# Designing a Helical Minibinder Against the M42–A49 Segment of PilT

The target is the twitching motility protein PilT from Tindallia, an ATPase of the family that powers pilus retraction; the sequence shown may be one domain of it. The binder is a 69-residue helical minibinder.

Target sequence: MIKLIVGKKGSGKTKAMVGMSNEAVKKTKGHVVFIDVDQSRMFQVDYRARFMHLSEYNIENENEFFGFLCGVVASNYDIDHIFIDGLMQVSKSDLEDMGRFFDRLDKLEKKFNITFVIGISWEEDEIPEFLHRYKIDKLP

Starting binder sequence: SSPADRARIERLFERIAELFREARRRNPDPGDIARRARRVLDEVRSVPPSARSEEAIEVLQRFIRQLEE

Predicted complex (target, then binder):
């Protein structure tokens, strides 16, 4: 499953994602990965989840980020949840131009049966149509 | 709070960050890390209360519970 949590900066996206990650850690038999651009989130994420501070890896755009995700998945076949916070800060494209990223993400999700939860800093009333195939939680 | 108190609490957060990194390494010692986290918690409690120090307390208490589950 791919789930989007959409809202403006300061809308509570990260709090919602952290809560979901910490619940997943308690319930899953597999591994939980939390990827963020902000290192301070390491304190809110349960230590049993793998926290990855994205700035350590010199990722400069969404294509490089997708390659990074493939590496994470290839290195650990026991991953069942990946949480991604700060995607729009890494991307060089606006959300409406990211169709290829999400098409490739669909294939990765389907092949490895991974739940992706993605925080997107975007106007909740301007979500591109191609993303409507996902479950979307909009925050005010 | 004073500049010195703010600086002290930030140094304590640096120590908390190190304990989180240790807990996330391969083959951590949760008991040792929990004991060290309790020592940091005691130090945080000696700093005058602030929004930041209350955050550190909440973080450490949650972390210790997780290490001991």
């Amino acid at each position: 499953m791919i789930k989007l949590i959409v809202g403006k900066k300061g809308s509570g996206k990260t709090k919602a994602m952290v809560g979901m990650s910490n619940e997943a850690v308690k319930k899953t038999k597999g591994h939980v990965v939390f990827i963020d651009v902000d290192q301070s989130r390491m304190f809110q994420v349960d230590y049993r989840a793998r926290f990855m501070h994205l700035s350590e890896y010199n990722i400069e755009n969404e294509n490089e980020f997708f390659g990074f995700l493939c590496g994470v998945v290839a290195s650990n076949y026991d991953i069942d949840h990946i949480f991604i916070d700060g995607l729009m800060q890494v991307s060089k494209s606006d959300l409406e131009d990211m169709g290829r990223f999400f098409d490739r993400l669909d294939k990765l999700e389907k092949k490895f049966n991974i739940t992706f939860v993605i925080g997107i800093s975007w106007e909740e009333d301007e979500i591109p149509e191609f993303l409507h195939r996902y479950k979307i939680d909009k925050l005010p | 709070s004073s500049p010195a108190d703010r600086a002290r609490i930030e140094r304590l957060f640096e120590r908390i960050a190190e304990l989180f990194r240790e807990a996330r390494r391969r083959n951590p010692d949760p008991g040792d890390i929990a004991r060290r986290a309790r020592r940091v918690l005691d130090e945080v409690r000696s700093v005058p209360p602030s929004a930041r120090s209350e955050e550190a307390i909440e973080v450490l208490q949650r972390f210790i519970r997780q290490l001991e589950e």

The site is a short stretch of the target. M42, F43 and Q44 lie in a helix, V45 to A49 form the loop that follows, and F51 sits in a strand. It offers a greasy patch (M42, F43), an aromatic ring (Y47), charges of both signs (D46, R48) and exposed backbone.

In the starting model, helix 1 of the binder sets F13, I16, A17 and F20 against target F43, with F20 also reaching M42. Further along, A23 meets Y47, and R24 hydrogen-bonds to the backbone of M42, V45, D46 and A49 while lying against Y47 and F51. From helix 3, V59 touches F43, R62 hydrogen-bonds to the backbone of F43, F63 and L67 cover Y47, and Q66 hydrogen-bonds to D46. In the loop at the binder's end, E69 forms a salt bridge with R48.

No laboratory measurement was made: the structures are modelled, and each effect is called from a structure prediction model's score for the interface. Whether any of these designs binds is unknown. Each trial below starts from the running best, which changes only when a variant is predicted to improve on it.

Trial 1. Four mutations come together: A to F at position 23, R to F at 62, L to W at 67 and E to Q at 69. The predicted effect is strongly negative, and the running best stays. Before the change, A23 and L67 touch target Y47, R62 bonds to the backbone of F43, and E69 pairs with R48. The model no longer places the variant with confidence, so its new contacts cannot be read. Added bulk and lost charge may both contribute, but the trial cannot separate them.

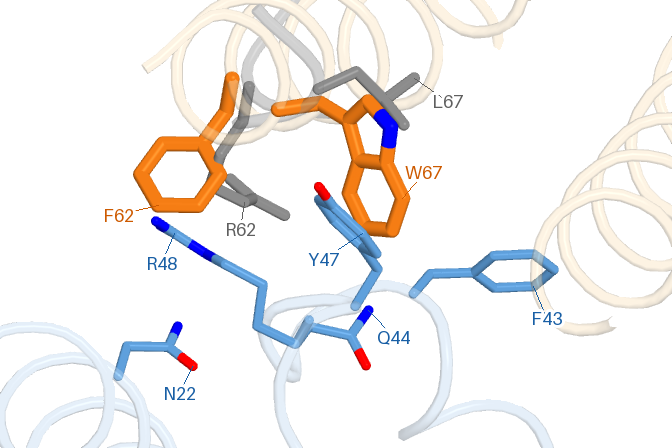
Old side chains are gray, new ones orange and target residues blue: R62F and L67W, laid onto the earlier pose, near N22, F43, Q44, Y47 and R48. Throughout, dashed lines are the polar contacts of just the one model drawn; the discussion ignores those that don't recur across predictions.

Trial 2. The mutation is I to V at position 16, in helix 1. Predicted affinity is about unchanged, and the variant is not carried forward. I16 rests on target F43, and V16 does the same. The two side chains are both aliphatic and close in size, which probably explains the small difference.

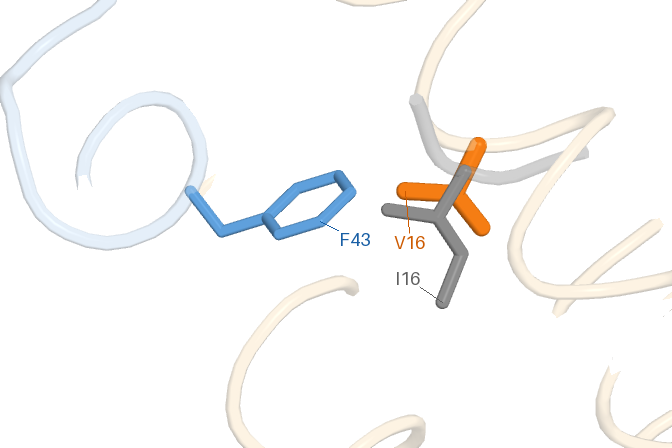
I16V beside target F43.

Trial 3. F to T at position 63, in helix 3, is strongly disfavored by the calculation, so F63 is kept. F63 covers target Y47; with T63 the model loses confidence in how the binder sits. Threonine is smaller and more polar than phenylalanine, and likely offers Y47 too little greasy surface.

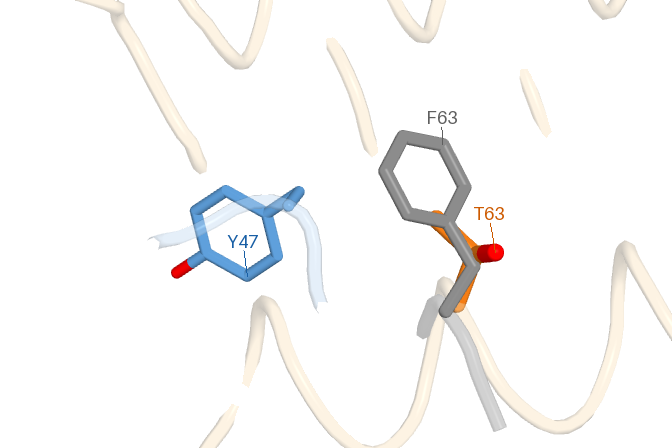
F63T near target Y47.

Trial 4. With F to Y at position 20, in helix 1, the calculation sees no real change, and F20 stays. F20 lies against target M42 and F43. Y20 keeps both contacts, reaches Y47 and adds a hydrogen bond to the backbone of F43. The ring is preserved, which may be what matters most, since the extra contacts bring no predicted gain.

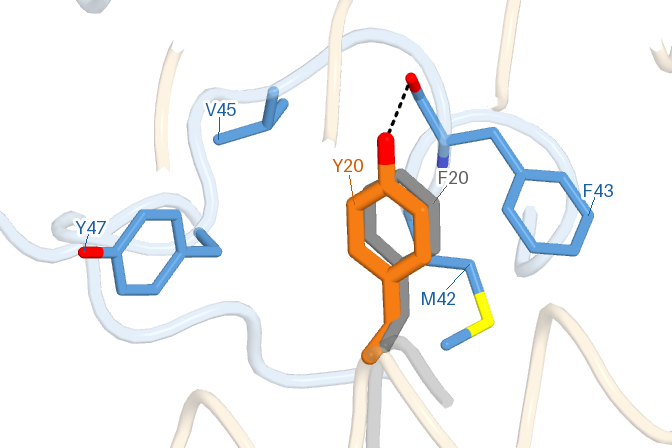
F20Y near target M42, F43, V45 and Y47.

Trial 5. The mutation is F to W at position 13, in helix 1. It is favored by the calculation, and W13 enters the running best. Both the old and the new side chain sit on target F43, so the partner is the same. Tryptophan is the larger aromatic, and a broader greasy contact is a plausible reason for the gain.

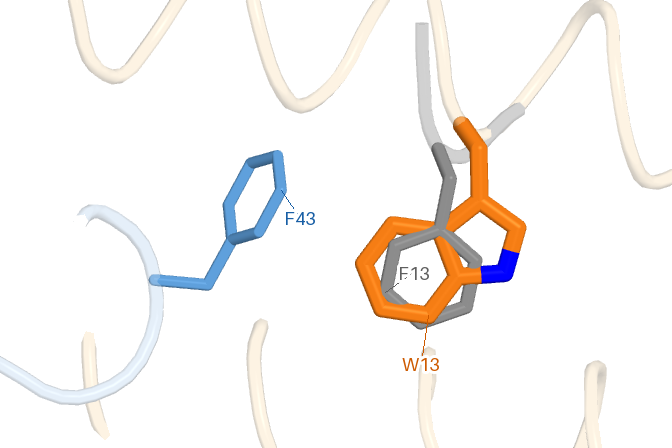
F13W against target F43.

Trial 6. Position 63 is tested again, now F to M. Predicted affinity is lower, and F63 remains. The phenylalanine covers target Y47, whereas M63 holds no steady contact with the target. Losing that cover probably accounts for the result, even though methionine is itself greasy.

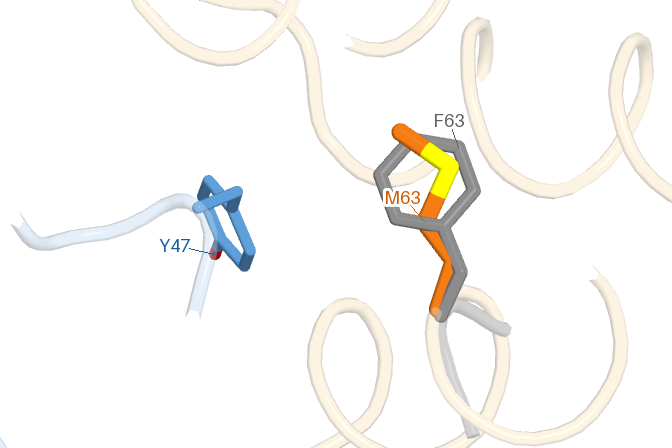
F63M near target Y47.

Trial 7. F to K at position 20 has a strongly negative predicted effect, and the running best is unchanged. K20 still lies along target M42 and F43 and even hydrogen-bonds to the backbone of M42, F43 and V45, while R24 loses its bond to the backbone of D46. The contact count alone would not foretell this. A likely reason is that a charged side chain suits this greasy patch poorly.

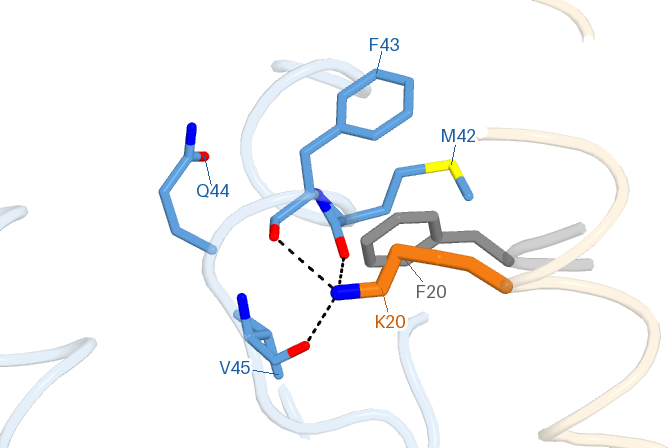
F20K near target M42, F43, Q44 and V45.

Trial 8. Four mutations are made at once: I to M at position 16, R to H at 21, D to P at 29 and F to L at 63. Together they are favored by the calculation, and all four join the running best. M16 touches target F43 only lightly, where I16 sat firmly on it. H21 now lies against M42, which R21 only grazed. L63 keeps the cover over Y47, and position 29, in a loop, has no steady target contact before or after. Elsewhere, Q66 gains a hydrogen bond to D46 and R24 loses one to that residue's backbone. The new H21 contact may help, but the gain belongs to the set and not to any one member.

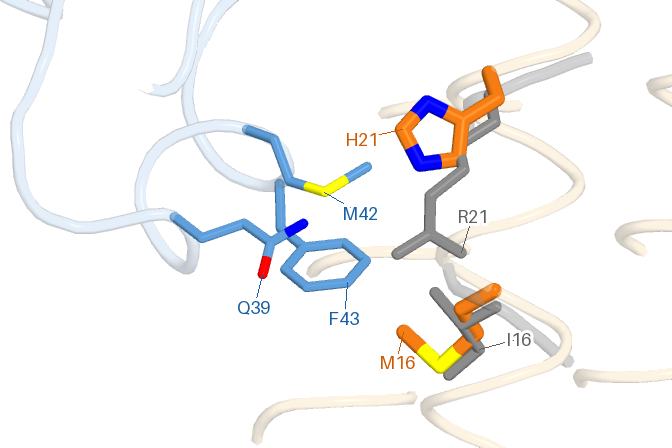
R21H and I16M near target Q39, M42 and F43.

Trial 9. The mutation is P to T at position 28, in the loop after helix 1. Predicted affinity is higher, and T28 is carried forward. Neither side chain has a steady contact with the target, and the only recorded shift is that R24 no longer touches M42. The contacts do not explain this gain; an effect within the binder is possible but not shown.

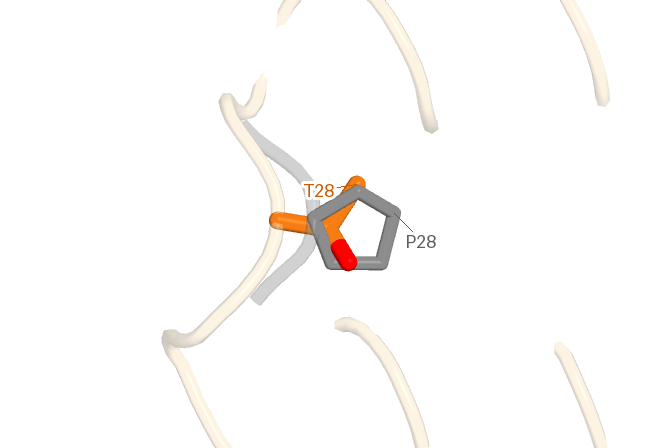
P28T in the binder loop, with no target residue close enough to be drawn.

Trial 10. Four mutations arrive together: M to I at position 16, F to I at 20, H to Y at 21 and Q to W at 66. The combination is strongly disfavored by the calculation, and none is kept. In the running best, F20 covers target M42 and F43, H21 lies on M42, and Q66 bonds to D46 while touching Y47. The variant's pose is too uncertain to read. Losing the ring at 20 and the polar group at 66 are both plausible causes, left unseparated.

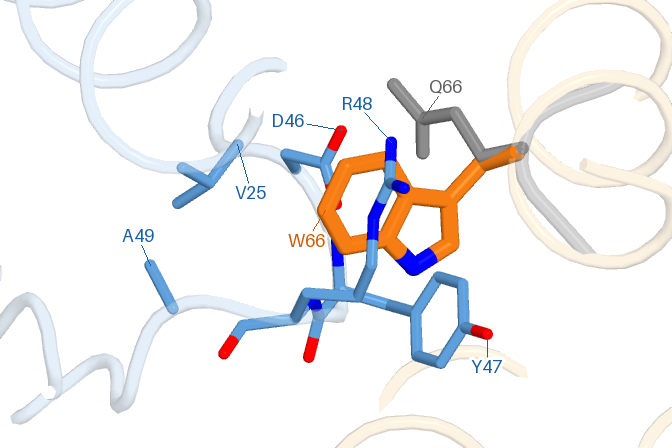
Q66W, laid onto the earlier pose, near target V25, D46, Y47, R48 and A49.

Trial 11. R to M at position 26, in the loop after helix 1, brings much lower predicted affinity, so R26 stays. R26 hydrogen-bonds to the backbone of target R48. Methionine's side chain cannot replace that bond, which probably matters here, although the variant has no trustworthy pose to confirm it.

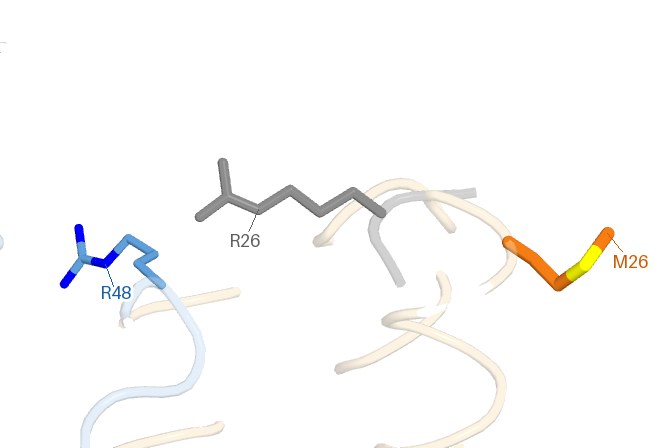
R26M, laid onto the earlier pose, near target R48.

Trial 12. For A to R at position 17, in helix 1, the predicted effect is close to neutral, and A17 is retained. Both side chains touch target M42 and F43. The long arginine seems to be tolerated, perhaps because its carbon chain can still meet greasy neighbors.

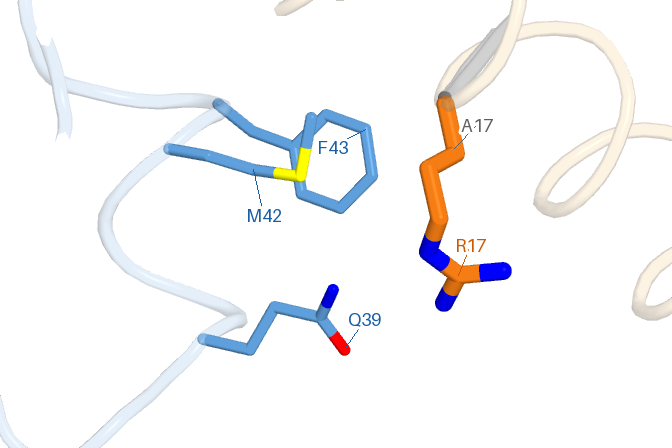
A17R near target Q39, M42 and F43.

Trial 13. E to K at position 55, in helix 3, is disfavored by the calculation, and E55 remains. E55 only brushes target Q44, and K55 has no steady contact at all. So slight a loss hardly explains the drop; the reversed charge may matter, but the contacts do not show how.

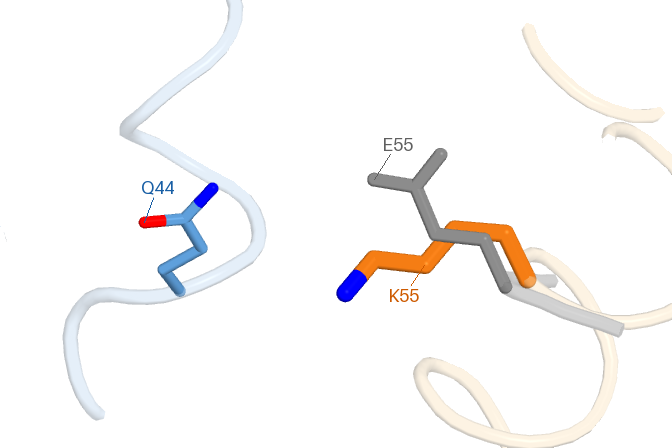
E55K near target Q44.

Trial 14. Changing R to N at position 62, in helix 3, leaves predicted affinity about level, and R62 is kept. R62 hydrogen-bonds to the backbone of target F43, while the shorter N62 holds no steady contact. Q66 gains a hydrogen bond to the backbone of Y47, which may offset the loss.

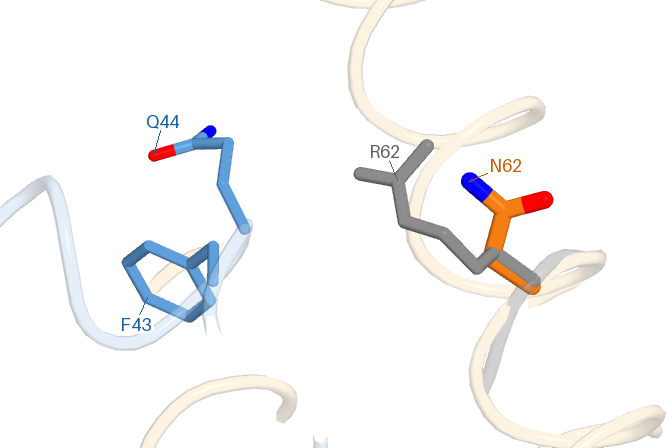
R62N near target F43 and Q44.

Trial 15. The mutation is L to G at position 63. Its predicted effect is strongly negative, and L63 stays. L63 covers target Y47, and glycine, with no side chain, leaves that ring without its partner. Around it, Q66 loses its bond to D46, A17 loses M42, and E69 comes near D46, which carries the same charge; R24 gains only a contact with M42. The missing greasy side chain is the likeliest root of the loss.

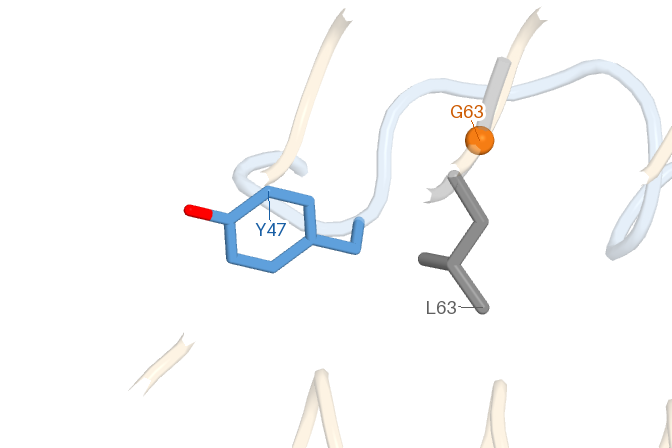
L63G near target Y47.

Trial 16. The set is R to L at position 24, R to E at 62, Q to E at 66 and E to Q at 69. Predicted affinity is far lower, and nothing is carried forward. R24 bonds to the backbone of target M42, V45, D46 and A49, Q66 bonds to D46, and E69 pairs with R48. The variant gives no dependable pose. Leucine cannot make R24's bonds, and E66 would place a negative charge near D46; either could hurt, and their shares are unknown.

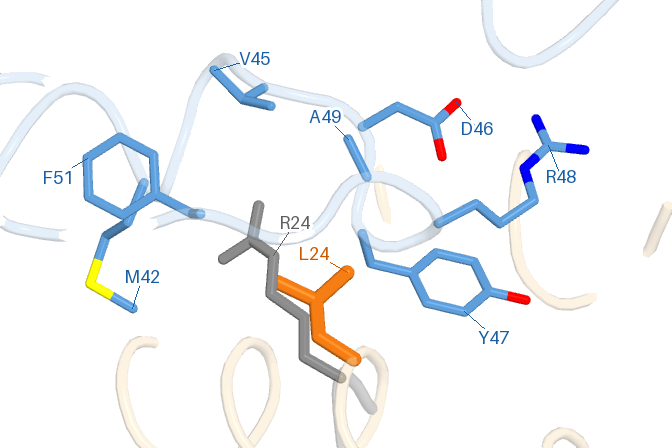
R24L, laid onto the earlier pose, near target M42, V45, D46, Y47, R48, A49 and F51.

Trial 17. The mutations are A to G at position 17, R to V at 24, L to D at 67 and E to L at 69. This set too is strongly disfavored by the calculation, and the running best stands. It removes R24's backbone bonds, L67's greasy contact with target Y47 and E69's salt bridge with R48. With no reliable pose and four changes at once, the loss cannot be assigned, though each of those removals is a reasonable suspect.

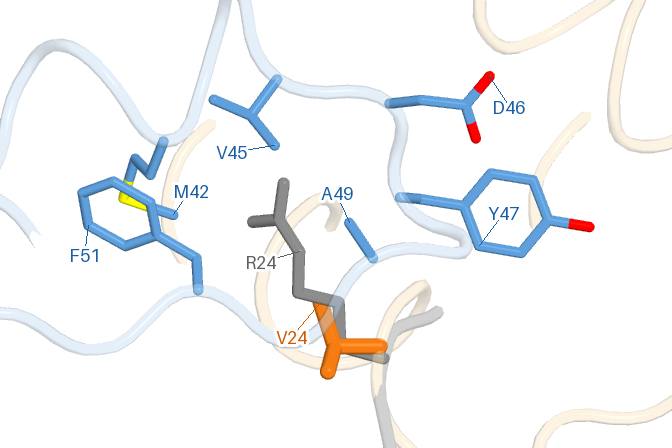
R24V, laid onto the earlier pose, near target M42, V45, D46, Y47, A49 and F51.

The overall best is the design reached in trial 9. It carries F13W, I16M, R21H, P28T, D29P and F63L, and its predicted affinity is far higher than that of the start.

Final binder sequence: SSPADRARIERLWERMAELFHEARRRNTPPGDIARRARRVLDEVRSVPPSARSEEAIEVLQRLIRQLEE

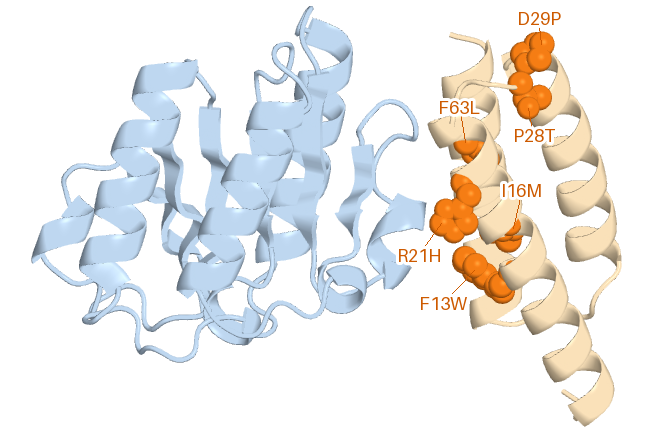
The whole final complex, with the target pale blue, the binder pale orange and the side chains that differ from the start as orange spheres.

What this target wants, as far as the predictions go, is a greasy face bordered by well-placed polar groups. Against M42 and F43, they favor a large aromatic at position 13 and an aromatic at 20, where phenylalanine and tyrosine score alike and lysine does badly. Position 16 accepts isoleucine or valine equally, and methionine within a favorable set. Position 17 tolerates alanine or arginine.

Over Y47, position 63 needs a greasy side chain that stays in contact: phenylalanine and leucine do, methionine does not, and threonine and glycine fare worst. Around the loop, R26 is best kept, on the evidence of a single mutation. R24, Q66, L67 and E69 make sensible contacts, but they were changed only in groups, so their individual worth is unproven. R62 looks replaceable by asparagine, despite its hydrogen bond.

The predictions advise against putting a lysine on the greasy patch, uncovering Y47, or reversing the charge at position 55. They also show that contacts are an incomplete guide: T28 helps without touching the target, and K20 fails despite added hydrogen bonds.